# A minibinder against a bacterial redox-active protein

Target, a bacterial redox-active protein: MSDRQGVRGHGPIRSKALLLYAGERTPHRSCGIALAESFDRPSAAYQSLRRGGITGHGQCGAIVAGQLLLGEFLGDPDPTGTVTAPLRAAMNRYLERVESELDRGPSPTLICNDMVAPHGEFMGGDRHRFCTAVVGQVAQLVDELLREHGVEHVATPVTLADGSVEDHGS

Starting binder: GLSYAEKARIEMESMFDKLASEMRAHGLDDLAAEFKSKLDDLLAKVKKNADDNEAVFLTFMAFKTLHYQMTSRMKRAVERQRAAQ

In silico complex, binder last:
């Protein structure tokens, strides 16, 4: 069949997240850090999302990072505020699309250890490629949901390790 | 069998040898020496952290970025050589 998988997922924000996580043309960023940096957000708090909450027993750090980004952009800036209507809608849709569209492979859960186990050693190339794809899918999903609620991001350029500039085709 | 650190070292040295040989074939000995110096720094980190597979993995990822950087610099230098002929 001639259908291309992933064509829908080639937006500039997805391209930036893939670049940052892959760690070839740029120094490697972990899953949550790559997502935060793709939206030009501070990434220090995302350190604890690595490897499923450091322990492997937590939920996939990319998926959690996506939730944090939706909260940051669509939530009430007042810490005592209520759940905004856009955040409630976006989170319902996010979780639905994670369940229906995100490729978790054969994993029965979204726990990091369960998702990566079929792909061999955590430090191996197959696991790295799997998680790269997950990071890209989450980046695209978050970008799409933000745009549905009137929040648009430009994928700001990245200076590559060779000194050239990647503008993500935007 | 080989530890993860030993596998990483062997792969880094293999990738280095191939690219450095190409650099020298184009007369880029200074670039190859710079690449070797940076490789040695990363190999020292692999040795220091040999029992910590995550630290070794991160060092190997840093090597992949270095290798990309050095490949690009070699290609640009070769292009400049050809433009000067």
């Amino acid at each position: 069949m001639s259908d291309r998988q992933g064509v829908r997922g080639h937006g500039p924000i997805r391209s930036k997240a893939l670049l940052l996580y892959a760690g070839e043309r740029t120094p490697h960023r972990s899953c949550g850090i790559a997502l935060a940096e793709s939206f030009d957000r501070p990434s220090a708090a995302y350190q604890s999302l690595r490897r499923g909450g450091i322990t492997g027993h937590g939920q996939c750090g990319a998926i959690v990072a996506g939730q944090l980004l939706l909260g940051e952009f669509l939530g009430d800036p007042d810490p005592t505020g209520t759940v905004t209507a856009p955040l409630r809608a976006a989170m319902n849709r996010y979780l639905e699309r994670v369940e229906s569209e995100l490729d978790r492979g054969p994993s029965p859960t979204l726990i990091c250890n369960d998702m990566v186990a079929p792909h061999g050693e955590f430090m191996g190339g197959d696991r790295h490629r799997f998680c790269t794809a997950v990071v890209g899918q989450v980046a695209q999903l978050v970008d799409e949901l933000l745009r549905e609620h009137g929040v648009e991001h430009v994928a700001t350029p990245v200076t590559l390790a060779d000194g050239s500039v990647e503008d993500h085709g935007s | 069998g080989l530890s993860y650190a030993e596998k990483a070292r062997i792969e880094m040295e293999s990738m280095f040898d191939k690219l450095a040989s190409e650099m020298r074939a184009h007369g880029l000995d200074d670039l190859a020496a710079e690449f070797k110096s940076k490789l040695d720094d990363l190999l020292a980190k692999v040795k220091k952290n040999a029992d910590d597979n995550e630290a070794v993995f991160l060092t190997f990822m840093a090597f992949k970025t270095l290798h990309y950087q050095m490949t690009s610099r070699m290609k640009r230098a070769v292009e400049r050589q050809r433009a000067a002929q």

All structures and binding effects described here are computed predictions, and none has been measured.

## The target's A161–D162 loop and arginine pair

The first trial makes Q69T in binder helix 3, and binding is predicted to be about the same. Q69 packs against target A161 and hydrogen-bonds to its backbone, while the shorter threonine only grazes A161 and D162. That bond therefore seems dispensable. The starting design remains the reference, meaning the best design so far, on which each trial builds.

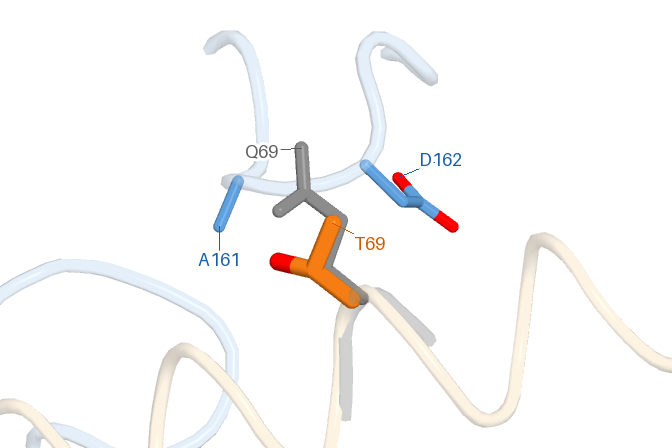
Q69T beside target A161 and D162, with the old side chain gray, the new one orange and target residues blue. Dashes in these pictures mark polar contacts in a single prediction; a bond that most other predictions lack is treated as absent in the text.

With E54D, also in helix 3, the model suggests stronger binding than the reference. Aspartate keeps the salt bridges to target R50 and R51 but gives up packing on M123. Meanwhile, binder Y4 and F60 gain contact with target F122, and binder F57 with target H28. The shorter acid may let these aromatic rings settle closer. E54D is carried forward.

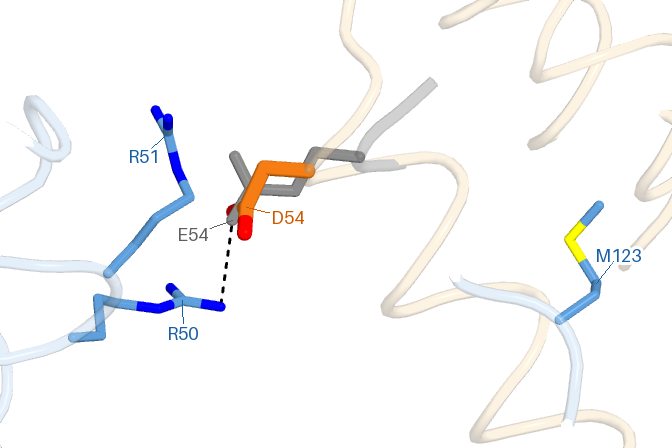
E54D with target R50, R51 and M123.

## Helix 3 along the target's G23–H28 loop

The M61K and Q69Y variant is expected to bind far more weakly. M61 had rested on target G23, H28 and H128, and Q69 on A161, but the variant has no reliable placement. Burying a lysine charge or fitting a bulky ring could each be costly, and the pair is dropped.

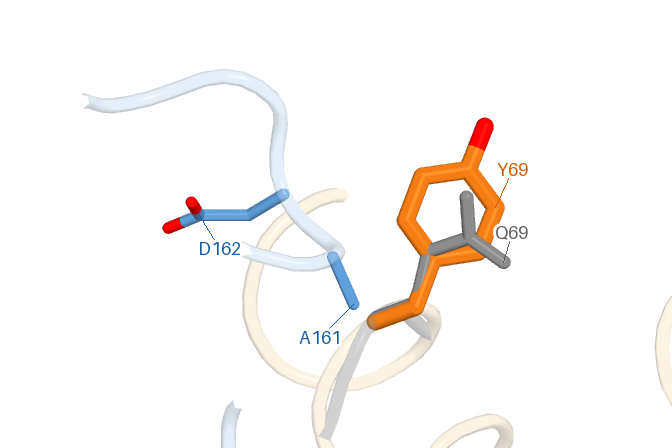
Q69Y near target A161 and D162, with the variant laid onto the earlier design's pose.

The computed verdict on F57W with T65N is greatly reduced binding. In the reference, F57 packs against target H28 and F122, while T65 hydrogen-bonds to the backbone of G23 and T26 and packs against T26 and P27. The variant's pose is too uncertain to show which substitution is responsible, and neither is kept.

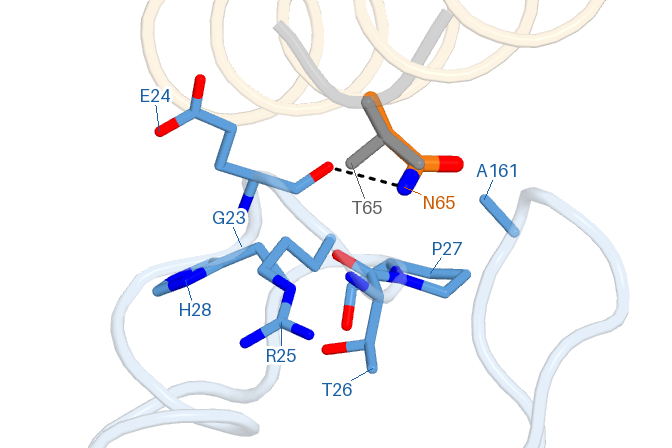
T65N beside the target's G23–H28 loop and A161.

For D54L with L58E, predicted binding is down. Leucine packs against target R51 but cannot form the aspartate's salt bridges. E58 makes its own bridge to R50, which L58 had only brushed. Elsewhere, binder V56 and F57 pick up target M123 and R127 respectively, while Y4 and F60 lose F122. Moving the acid a turn along the helix apparently does not make up for the losses, so the reference stands.

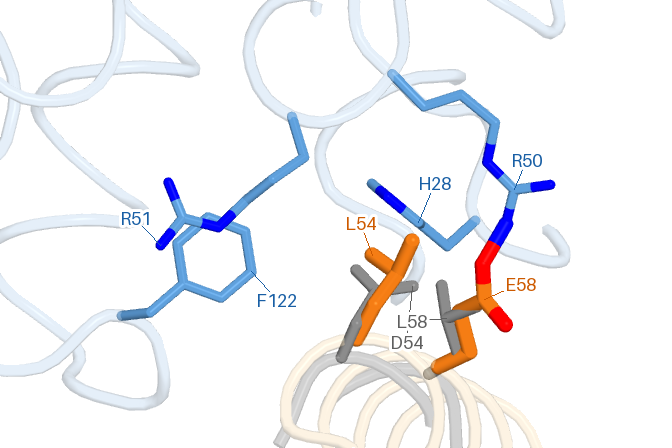
D54L and L58E with target H28, R50, R51 and F122.

T65A leaves the modelled hold on the target far looser. Alanine lacks the hydroxyl that bonded to the target backbone at G23 and T26, and it merely skims the loop. Binder Y68 also loses its hydrogen bond to target D162 and its packing on E24, and F60 leaves F122. This single substitution suggests that threonine anchors its neighbors as well as itself, and T65 stays.

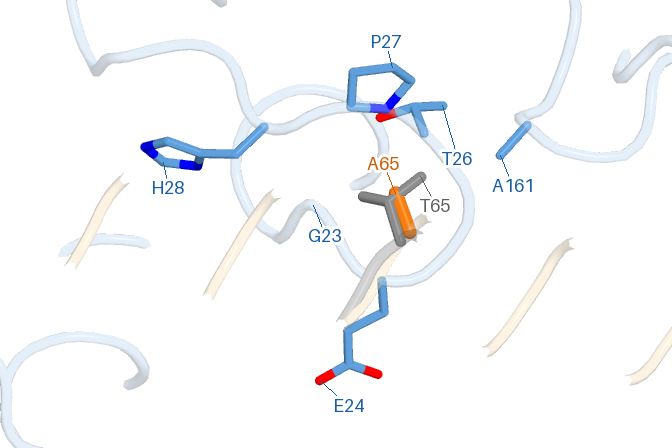
T65A with target G23, E24, T26, P27, H28 and A161.

V56I with K64R is predicted to bind about as well as the reference. R64 forms a salt bridge with target E24, which lysine had hardly reached, and I56 brushes M123 where valine had no steady contact. However, binder F57 loses target H28 and F60 loses F122. Gains and losses may cancel, and the pair is not adopted.

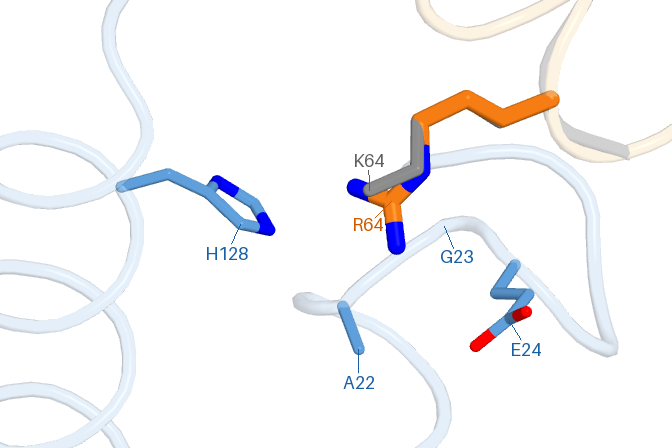
K64R with target A22, G23, E24 and H128.

## Around target E121, F122 and M123

Y4W with K7Q, both in helix 1, appears in the model to bind more strongly. The larger ring of W4 covers target M123 as well as F122. Q7 trades lysine's salt bridge with E121 for a hydrogen bond and packs against E121 and M123. Broader coverage of this patch plausibly outweighs the lost contacts of binder F57 with H28 and F60 with F122. The substitutions share the credit, and both enter the reference.

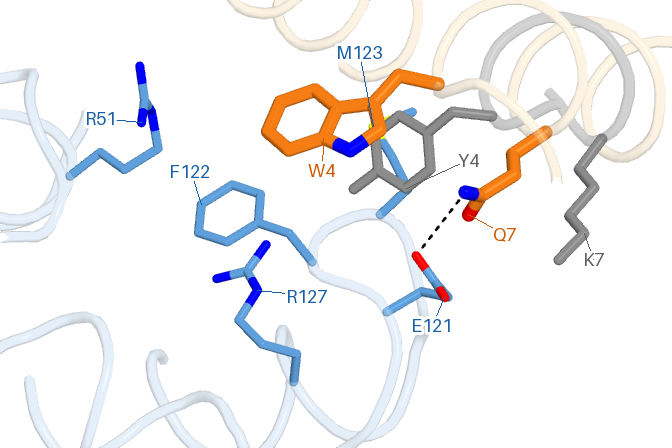
Y4W and K7Q with target R51, E121, F122, M123 and R127.

The A8S and R76D variant is expected to bind more weakly. Serine, like alanine, scarcely meets target M123. At the far end of helix 3, D76 loses the arginine's light contact with target D162, and binder S72 stops packing there. Repulsion between the aspartates is possible, though serine's lower helix propensity could also matter. Neither is kept.

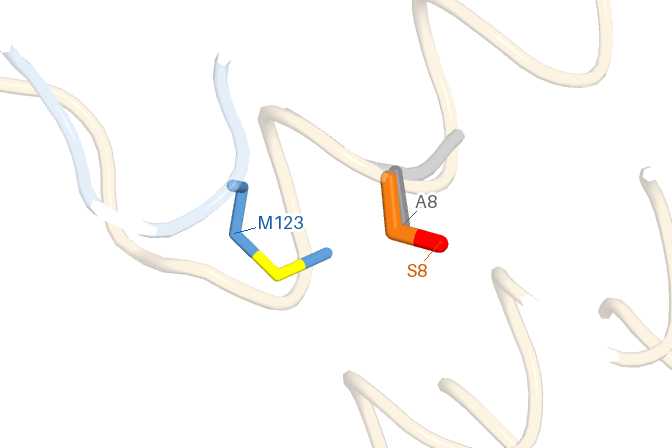
A8S beside target M123.

The predicted verdict on F57I is sharply reduced binding. Isoleucine still packs against target F122 and M123, so the contacts alone do not explain the drop. A flat aromatic ring may fill this space better than a branched chain, and F57 stays.

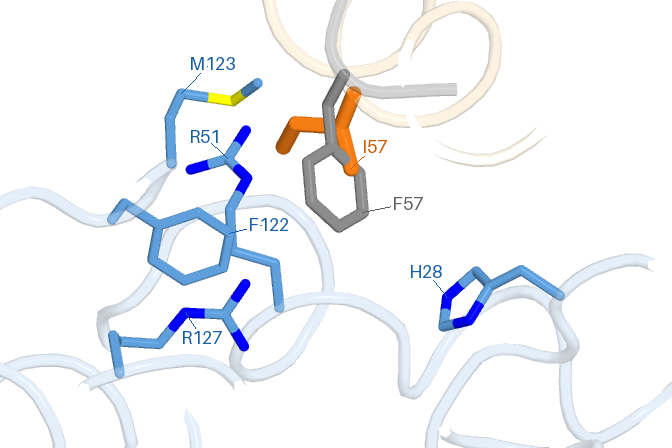
F57I with target H28, R51, F122, M123 and R127.

## Helix 3 between target H128 and D162

For L58Q with K64R, computed binding is up. Glutamine remains at the fringe of target H28 and R50, as leucine was. R64 turns lysine's glancing contacts into hydrogen bonds with target H128 and the backbone of A22, although binder S72 loses its packing on D162. Arginine's broad head suits such bridging, but its earlier trial, with a different partner and reference, brought no gain, so it cannot take sole credit. Both substitutions are carried forward.

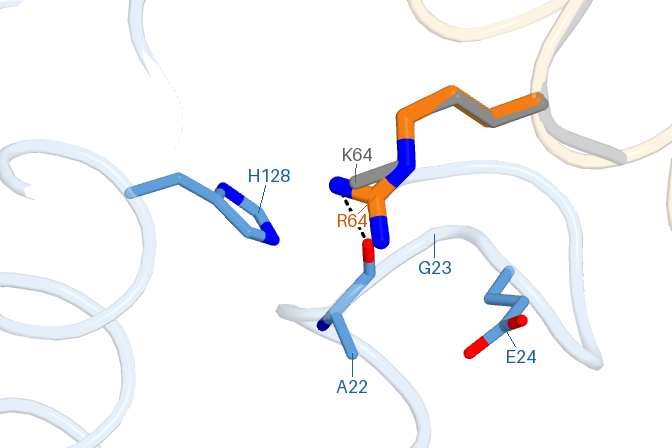
K64R with target A22, G23, E24 and H128.

M61F with Q69M makes the predicted grip much looser. F61 reaches target G23 and H128 as well as methionine's partner H28, while M69 keeps the packing on A161 without the hydrogen bond. Binder S72 gains a bond to target D162, and Y68 loses A161. Since Q69T shed the same hydrogen bond harmlessly, crowding by the rigid F61 ring is a plausible but unisolated cause. The pair is discarded.

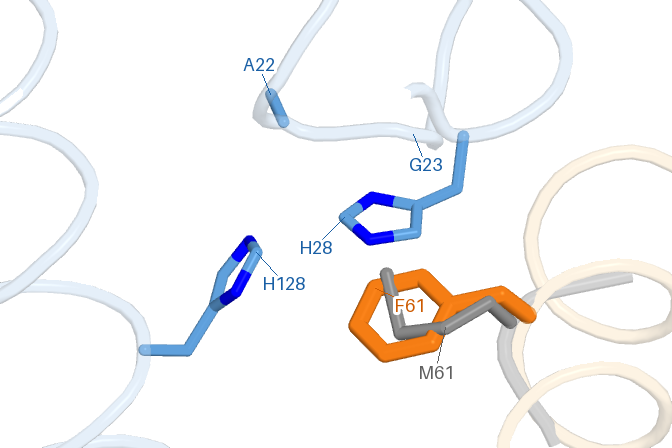
M61F with target A22, G23, H28 and H128.

W4V with Q69W is modelled to bind far worse. Valine gives up target F122 and hardly reaches M123, and binder Q7 loses its bond to E121. W69 spreads over target R25, L160, A161 and D162, bonding to the backbone of R25 instead of A161. Binder R64 also switches from A22 to E24, and Y68 loses A161. The added surface apparently cannot offset these losses, and the reference is unchanged.

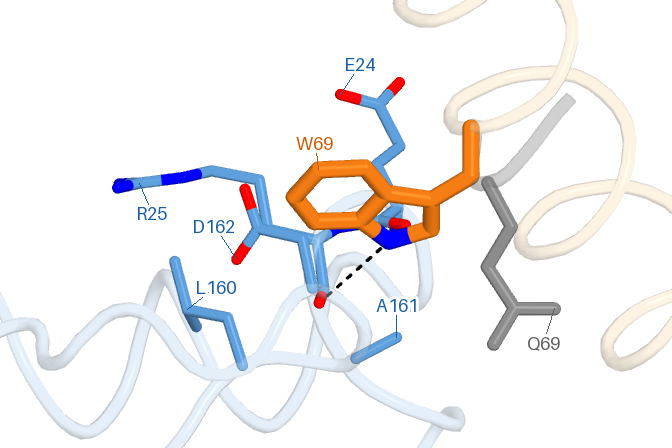
Q69W with target E24, R25, L160, A161 and D162.

## The binder's hydrophobic and charged side chains

The V56L variant seems, by prediction, to bind much less strongly. Either residue only grazes target M123. Binder Q7 loses packing on E121, while F57, M61 and R64 gain contacts with target H28, G23 and E24, respectively. These changes do not explain so large a drop, though leucine might disturb the binder's own packing. V56 is retained.

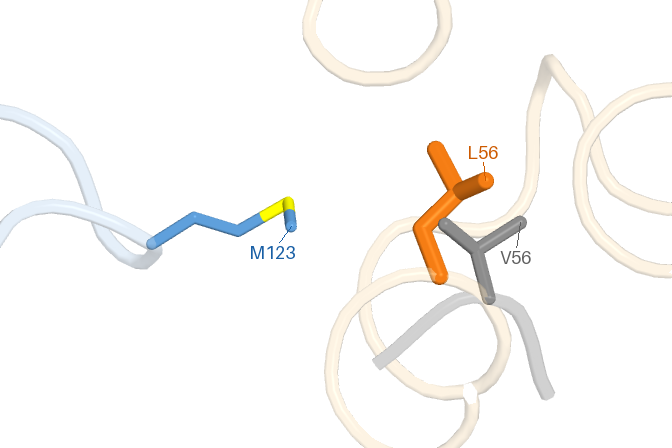
V56L beside target M123.

A8L with Y68E is expected to show far weaker binding. A8 had lain at the edge of target M123, while Y68 had covered E24, R25, A161 and D162 and hydrogen-bonded to D162. No trustworthy pose emerges. Replacing that ring with an acid between target acids looks unfavorable, but leucine may contribute, and both are dropped.

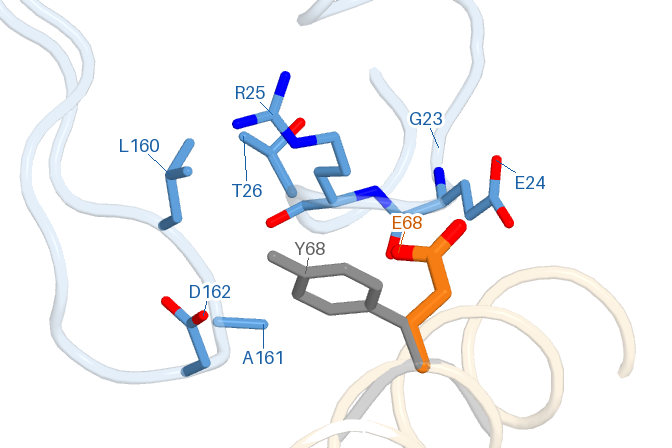
Y68E near target G23–T26 and L160–D162, with the variant laid onto the earlier design's pose.

The computed verdict on Y68K with S72N is greatly reduced binding. S72 had only light contact with target D162, so losing the tyrosine's broad footprint is the likelier cause, though the variant cannot be placed with confidence. A positive charge near target E24 and D162 does not rescue this pair, and it is set aside.

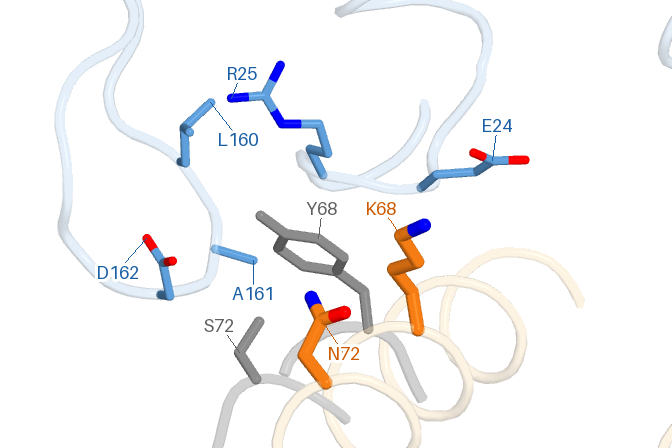
Y68K and S72N with target E24, R25, L160, A161 and D162.

For D54N, predicted binding is steeply down. Asparagine is nearly the same size as aspartate but neutral, so the salt bridge with target R51 becomes an ordinary hydrogen bond. Binder R64 shifts from target A22 to E24, T65 adds a backbone bond to G23, and Y68 loses A161. Together with the earlier trials at this position, this points to a need for negative charge on a short side chain. D54 stays.

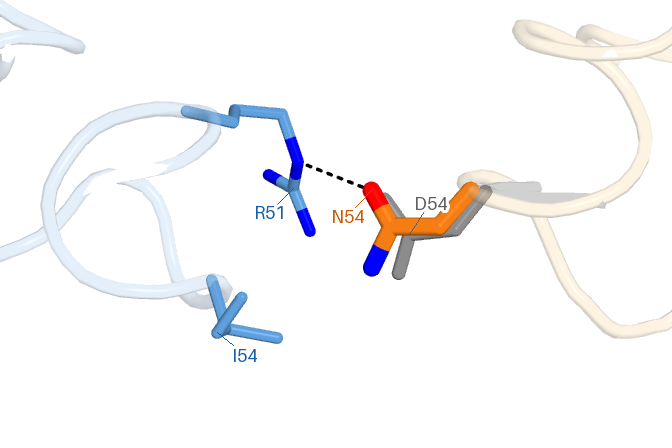
D54N with target R51 and I54.

F57A with Q58R leaves the modelled hold far looser. F57 had packed against target F122 and M123, and Q58 had skirted H28 and R50, but the variant finds no dependable pose. Losing the ring fits the F57I result, and an arginine near target R50 could add repulsion. Neither is kept.

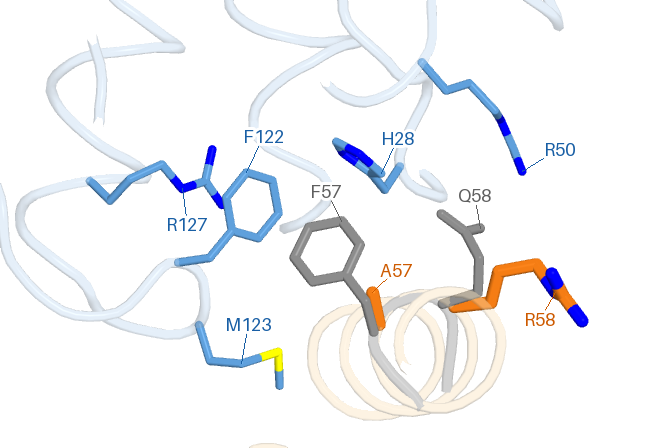
F57A and Q58R near target H28, R50, F122, M123 and R127, with the variant laid onto the earlier design's pose.

## The interface as a whole

The best design carries Y4W, K7Q, E54D, L58Q and K64R. It is predicted to bind far better than the starting design, with a confidently modelled interface.

Final binder: GLSWAEQARIEMESMFDKLASEMRAHGLDDLAAEFKSKLDDLLAKVKKNADDNDAVFQTFMAFRTLHYQMTSRMKRAVERQRAAQ

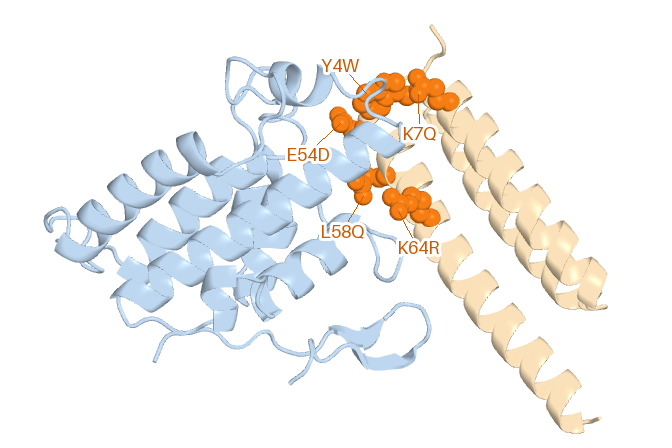
The final complex, with the target pale blue, the binder pale orange and side chains that differ from the start as orange spheres.

The predictions favor a binder with a short acid, D54, against target R51, and aromatic cover for target F122 and M123 from F57 and W4, supported by F60. Binder Q7 adds a hydrogen bond to target E121. Along the target's A22–H28 loop, they favor flexible M61 against H28, the T65 hydroxyl against the backbone, and R64 reaching A22 and H128. The Y68 ring spans from that loop to target D162. Binder Q69 meets target A161, though threonine serves about as well. The support for W4, Q7, Q58, M61, R64 and Y68 comes from paired substitutions and is less certain.

The clearest things to avoid, as modelled, are removing the charge at binder position 54, the ring at 57 or the hydroxyl at 65, and placing leucine at 56. Variants with a charge at 68 or a large hydrophobic residue at 69 also fare poorly, though always alongside another substitution. Against this target, added contacts do not reliably improve predicted binding, so judge each one by what happens to the existing anchors.